Shaping a minibinder against an ABM domain

The target is an ABM domain-containing protein from an Eisenbacteria bacterium. Its binding site centres on a helix that offers both hydrophobic surface and charged side chains, with further charged residues nearby.

Target sequence: MLVIVWEFVVKPERSEDFESLYREDGAWAELFRESPGFVSTTLMKDLKLPLRYMVADRWTSEEAFEEFKRSHAERYQALDLRCQRFTERETELGRFDFVH

Starting binder, 92 residues: PSAETRLFRELLDDLLAMGPEERERHEEAYLIMLAGFVGRRTDDPELRRKLLAHAAAKGLSPEEARRARIAAGASPEEVIEAAREEIDELEQ

Structure prediction before any mutation:
């Protein structure tokens, strides 16, 4: 199982817009659920640093995620662009294999 | 309407809501996405050619995206109006 971890720093007063994209019932999750390889997305807000979020996306494999990006490229890019309007910084922290 | 049409409606609405400073940073990237959306769907061959040429510039800096749009012969107003018309039709 692949886990992709992101850090976001959101622009002042844009938290609701950002969360509308990233919450587990938001726009990203709606798109991801079109792929059989999607498992889950988790949005976490930093308890100490305002406007800082972490996102963990879970896929059955890296191949499944890359296929999803190819098959949904237009909508993927459109959502990514909307996110960039709401954020100061977006960082992919890493990709991980889930260890049991 | 489809999830795709809703997404591009939101993209158009974002663009129309931008003030001057946001437009400086984001407008050209939004215009590329809207041009691609219209160019892949329009029945107008001249508009298709122009907007797909514009959309080929994906992933460029704001300044590079602007130059690519100008080279394709598309104005921001033309892209916005074409997108509004296409989205309105799809929402019927």
């Amino acid at each position: 199982m692949l886990v992709i971890v992101w850090e976001f720093v959101v622009k002042p007063e844009r938290s609701e817009d950002f969360e509308s994209l990233y919450r587990e019932d938001g726009a990203w999750a709606e798109l991801f659920r079109e792929s059989p390889g999607f498992v889950s997305t988790t949005l976490m807000k930093d308890l100490k640093l305002p406007l800082r979020y972490m996102v963990a996306d879970r896929w059955t494999s890296e191949e499944a995620f890359e296929e999803f990006k190819r098959s949904h490229a237009e909508r993927y890019q459109a959502l990514d662009l909307r996110c960039q309007r709401f954020t100061e910084r977006e960082t992919e922290l890493g990709r991980f294999d889930f260890v049991h | 309407p489809s999830a795709e049409t809703r997404l591009f409606r939101e993209l158009l609405d974002d663009l129309l809501a931008m003030g001057p400073e946001e437009r400086e940073r984001h407008e050209e990237a939004y215009l590329i996405m809207l041009a691609g959306f219209v160019g892949r769907r329009t029945d107008d061959p001249e508009l298709r050619r122009k907007l797909l040429a514009h959309a080929a510039a994906k992933g460029l800096s704001p300044e590079e995206a602007r130059r690519a749009r100008i080279a394709a012969g598309a104005s921001p107003e033309e892209v916005i109006e074409a997108a509004r018309e296409e989205i309105d039709e799809l929402e019927q």

The binder's first two helices lie against the target helix spanning E74 to R85, which has A78, L79 and L81 in its middle. Target K11, R14 and E30 flank the site. All structures and binding changes here are computed predictions, not measurements. Each step mutates the binder and is compared with the reference, the best design so far.

Step 1. With E10L, M18I and E22F, predicted affinity falls sharply. In the reference, binder E10 forms a salt bridge with target R82, E22 pairs with target R14 and R85, and M18 packs against R85. The variant cannot be placed reliably, plausibly because hydrophobic side chains replace acids facing arginines.

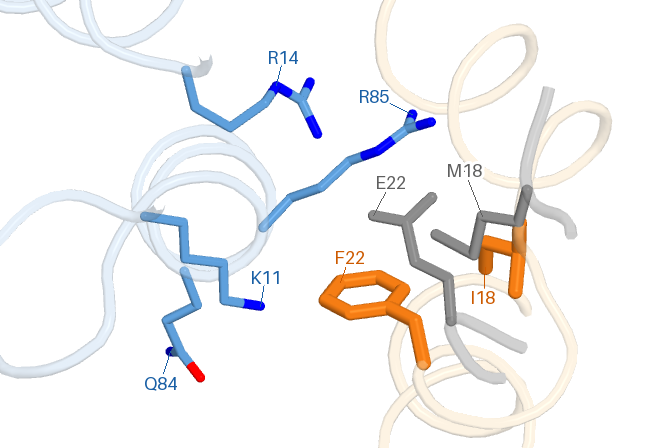
E22F and M18I near target K11, R14, Q84 and R85, with old side chains gray, new ones orange and target residues blue. Dashes in these pictures mark polar contacts in a single prediction; the text goes by what most predictions agree on, which may be fewer bonds.

Step 2. E22R alone makes the modelled interface deteriorate severely, leaving no dependable pose. A positive charge replaces the glutamate that paired with target R14 and R85, probably turning attraction into repulsion.

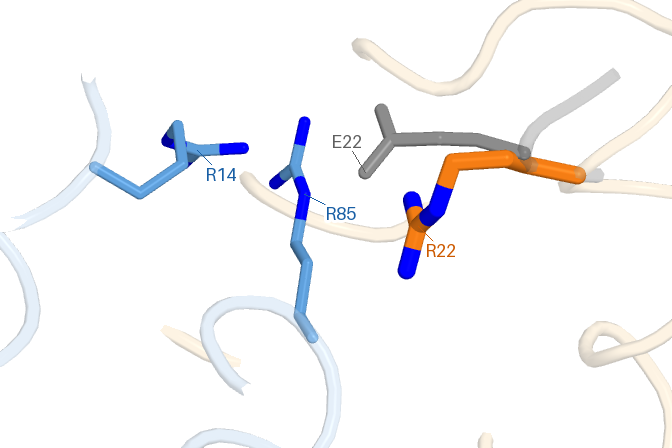
E22R beside target R14 and R85.

Step 3. F8Y and I32S lower predicted affinity. Binder F8 packs against target E74 and A78; tyrosine instead hydrogen-bonds to E74, and binder R41 loses its salt bridge to that residue. The exchange may be a poor one, although I32S, which has no steady target contact, could also contribute.

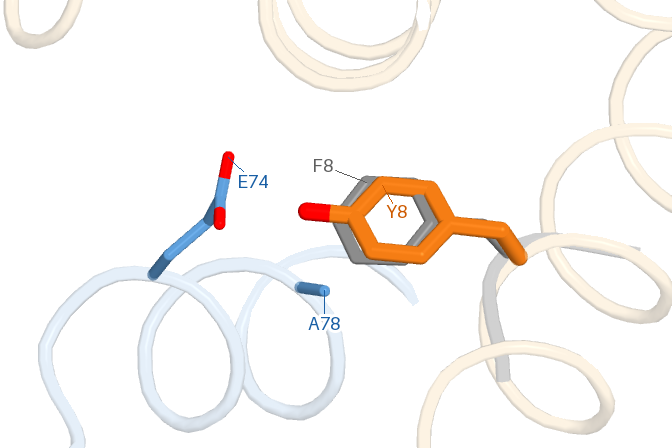
F8Y with target E74 and A78.

Step 4. R40V leaves predicted affinity essentially unchanged. Valine gives up the arginine's packing and salt bridge with target E74, while binder H26 gains contact with target Q84. This bridge appears dispensable, perhaps because binder R41 also pairs with E74. The starting design remains the reference.

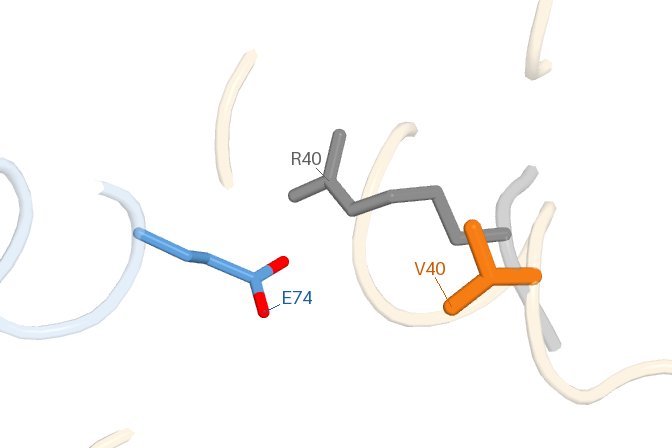
R40V near target E74.

Step 5. L60D improves the modelled interface and is carried forward. Neither leucine nor aspartate at this binder loop position touches the target consistently, so the contacts do not explain the gain.

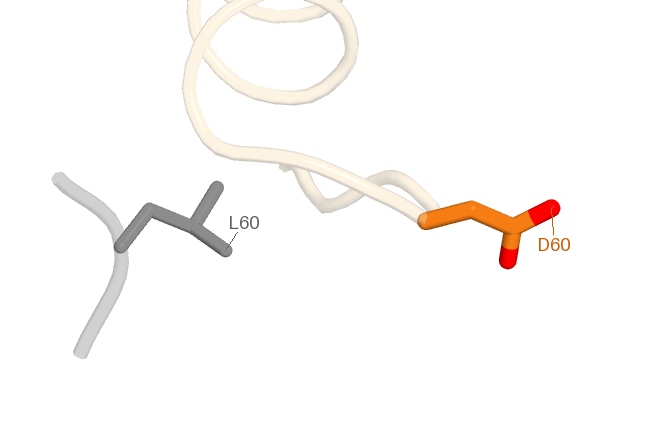
L60D, with the old binder laid onto the new pose and no target residue close enough to draw.

Step 6. After L7F, E10K and F37L, predicted affinity drops steeply. Binder L7 had nestled against target R75, A78 and L79, whereas F37 only grazed target E74. The new pose is uncertain, but lysine in place of E10 would be expected to repel its former partner, target R82.

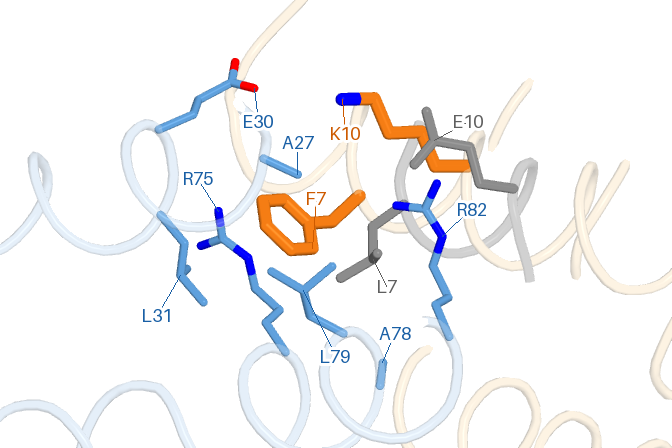
L7F and E10K among target E30, R75, A78, L79 and R82.

Step 7. R6L and Y30H cause the modelled interface to deteriorate. Leucine at binder position 6 gives up the salt bridge to target E30. Histidine keeps the tyrosine's contact with target L81 and adds R85, but binder L11 and E22 stop packing against target A78 and R85, respectively. Either mutation could be responsible.

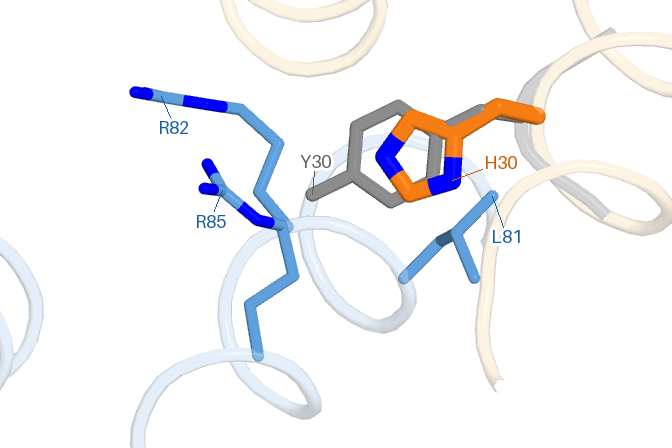
Y30H beside target L81, R82 and R85.

Step 8. L7H, E22D and M33Y bring a large fall in predicted affinity, and no reliable pose emerges. Histidine makes a hydrophobic contact more polar, and aspartate shortens the reach toward target R14 and R85. Tyrosine may also crowd the spot where binder M33 lay across target E74, Q77, A78 and L81.

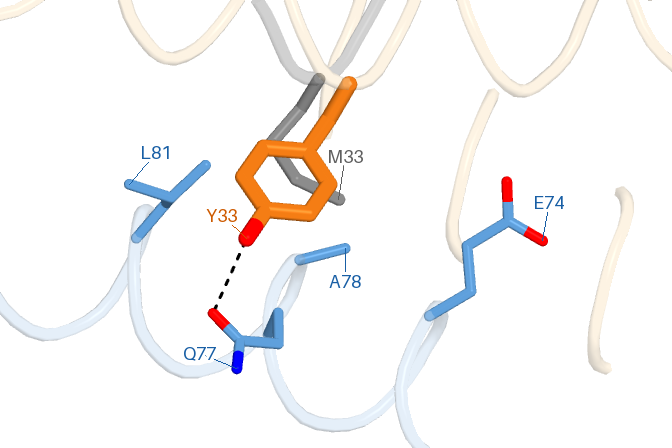
M33Y with target E74, Q77, A78 and L81.

Step 9. Predicted affinity rises with M33V and E89A, and both join the reference. Valine retains the methionine's packing on target Q77, A78 and L81 but no longer reaches E74. A compact side chain may fit this surface better, though the effect cannot be separated from that of E89A, which makes no steady target contact.

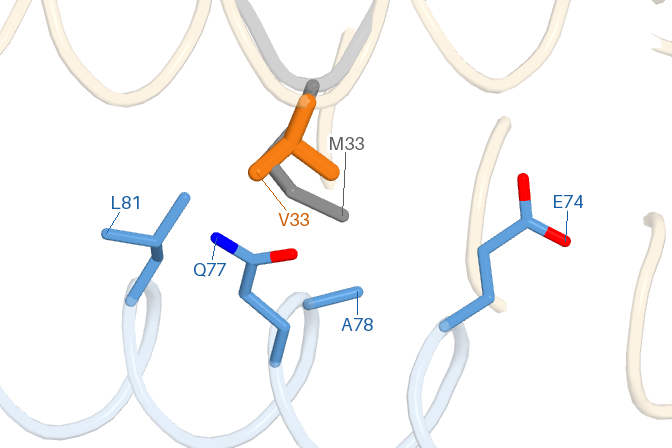
M33V with target E74, Q77, A78 and L81.

Step 10. With L7V, V33I and F37M, the modelled interface deteriorates markedly. Binder positions 7 and 33 both lose target A78, as does F8, which now touches R75. Binder Y30 loses a hydrogen bond to the backbone of target L81, and E22 its packing on R85. Position 37 still only brushes target E74. Even conservative replacements seem able to unseat the helices.

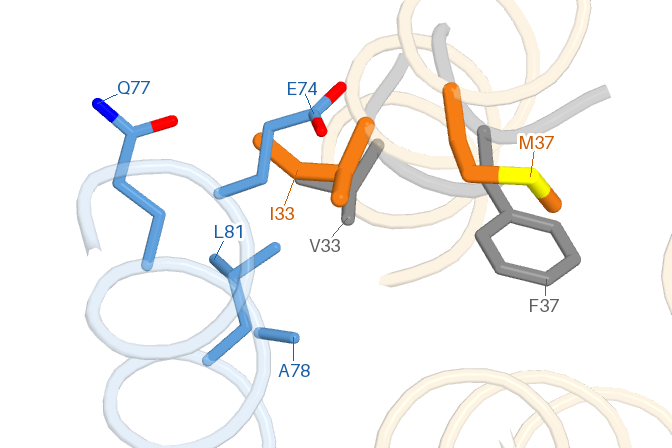
V33I and F37M near target E74, Q77, A78 and L81.

Step 11. E4A, L16E and E85S raise predicted affinity, and all are kept. Alanine preserves packing on target R75 while removing a negative charge close to target E74, a plausible source of the gain. Binder positions 16 and 85 have no steady target contact, but indirect effects remain possible. The gain comes despite binder A29 losing target L81, V33 losing A78, and Y30 losing its backbone hydrogen bond.

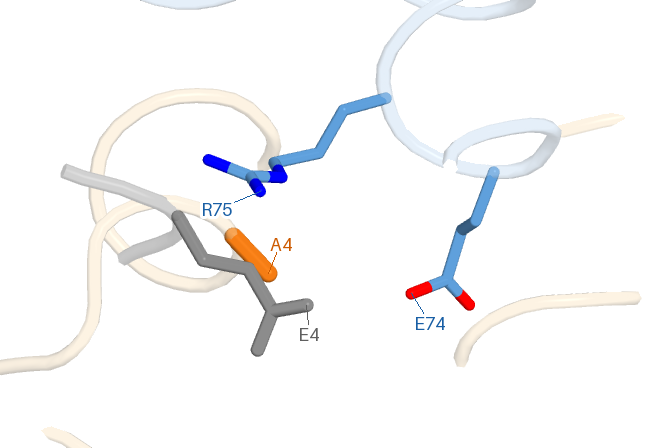
E4A beside target E74 and R75.

Step 12. Predicted affinity falls with E22A. Alanine cannot pair with target R14 or R85 and scarcely reaches the latter. Binder E10 also stops packing on target R82, and H26 loses a hydrogen bond to target K11. New packing by binder A29, Y30 and V33 does not compensate, suggesting that the glutamate itself is valuable.

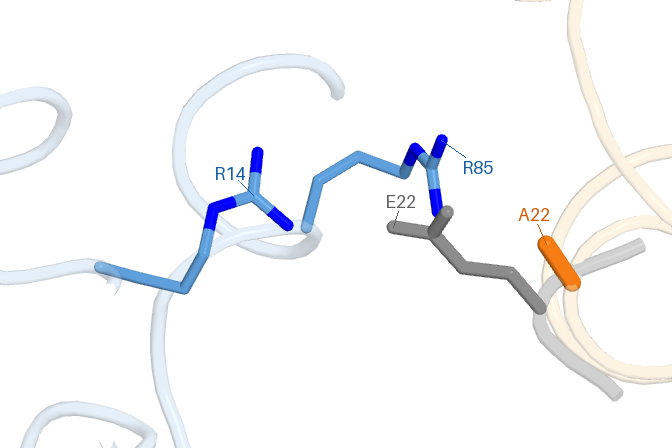
E22A near target R14 and R85.

Step 13. The modelled interface deteriorates under L7F and R25Y. Phenylalanine keeps target R75 and L79 but trades A78 for L31, and binder L11 gains target L81. Tyrosine removes a positive charge near target K11 without making a steady contact. That relief should help, so an ill-fitting ring at position 7 is the likelier cause.

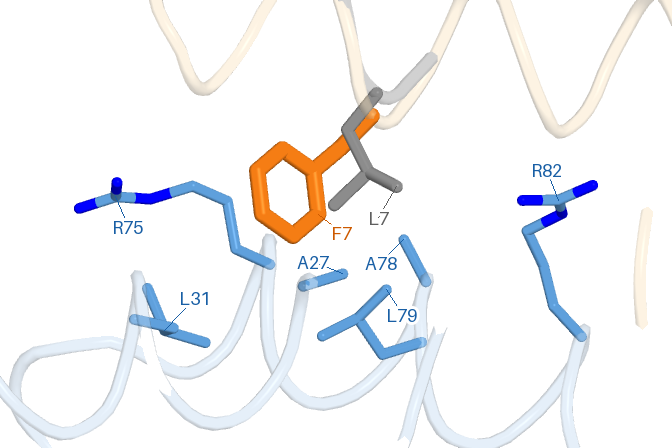
L7F among target L31, R75, A78 and L79.

Step 14. L7I, D14Y and Y30F greatly reduce predicted affinity, and the binder has no well-defined placement. Binder D14 had formed salt bridges with target R82 and R85, which tyrosine cannot do. That loss is a likely factor, though the reshaped side chain at position 7 and the missing hydroxyl at 30 may also matter.

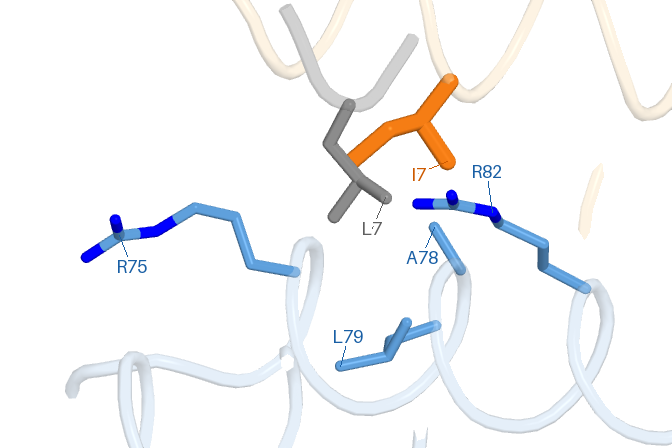
L7I with target R75, A78, L79 and R82.

Step 15. R6Q, A17V and Y30K make the modelled interface deteriorate badly, with no trustworthy pose. Glutamine removes the charge that paired with target E30, and valine enlarges a residue only just touching target R85. Lysine replaces a ring resting on target L81 and may be repelled by nearby R82 and R85.

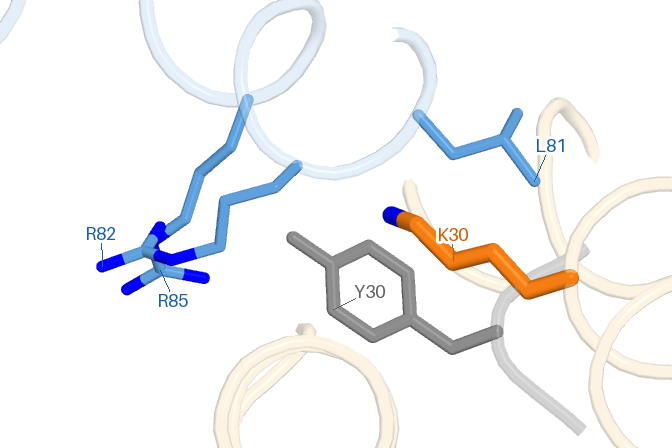
Y30K near target L81, R82 and R85.

Step 16. With A4K, E10I and E22V, predicted affinity falls. Lysine keeps contact with target R75 and adds a salt bridge to E74. Isoleucine still packs on target R82, but the salt bridges from binder positions 10 and 22 disappear, and binder D14 stops packing on target R85. These losses apparently outweigh the new pairing.

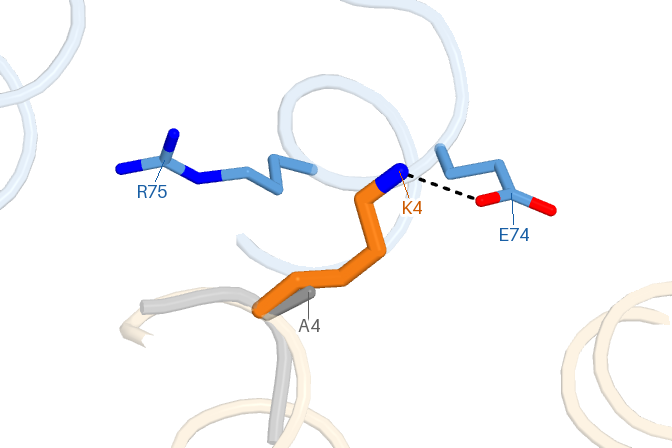
A4K beside target E74 and R75.

Step 17. L7F with E22Q sends predicted affinity far down. Phenylalanine again exchanges target A78 for L31. Glutamine hydrogen-bonds to target R85 but cannot replace the glutamate's salt bridges, and binder D14 loses its bridge to target R82. The fall exceeds that of step 13, consistent with an added cost for neutralizing position 22.

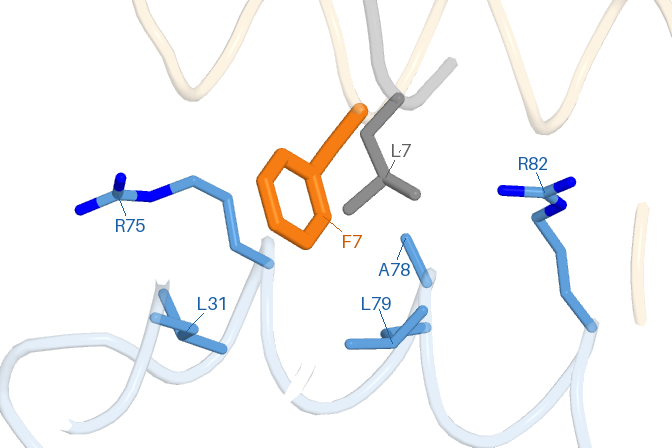
L7F among target L31, R75, A78 and L79.

Step 18. Y30I, F37Y and R40N cause the modelled interface to deteriorate strongly. Isoleucine still touches target L81, while positions 37 and 40 merely graze target E74. Binder V33 regains target A78, but E22 loses target R14, and H26 loses K11 and R85. Since removing R40 was tolerated in step 4, suspicion falls more on the other mutations.

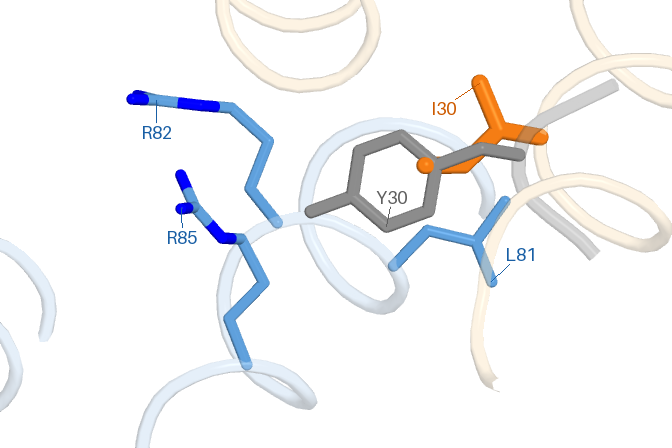
Y30I beside target L81, R82 and R85.

The best design is the reference from step 11, carrying E4A, L16E, M33V, L60D, E85S and E89A. Its interface is modelled with confidence, and its predicted affinity is far above that of the start.

Final sequence: PSAATRLFRELLDDLEAMGPEERERHEEAYLIVLAGFVGRRTDDPELRRKLLAHAAAKGDSPEEARRARIAAGASPEEVIEAARSEIDALEQ

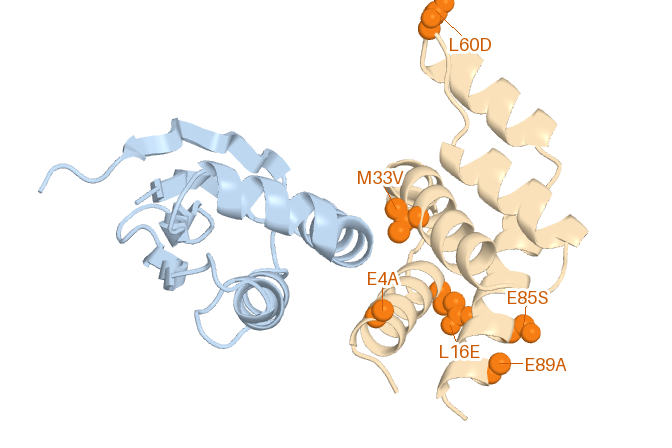
The final complex, with the target pale blue, the binder pale orange and side chains that differ from the start as orange spheres.

The predictions favor acidic side chains facing the target's R14, R82 and R85. Glutamate at binder position 22 has the firmest support, with E10 and D14 implicated by combined mutations. Reversing or removing these charges is best avoided. Along the target's R75 to L81 stretch, they favor close hydrophobic packing from binder L7, F8, L11, Y30 and a compact V33. Every variant altering L7 or Y30 fares worse, although always alongside other mutations. Near target E74, the preferred design has alanine rather than an acid at binder position 4, and the R40 salt bridge appears optional. It also keeps binder R6 paired with target E30, and aspartate at position 60, whose predicted benefit involves no steady target contact.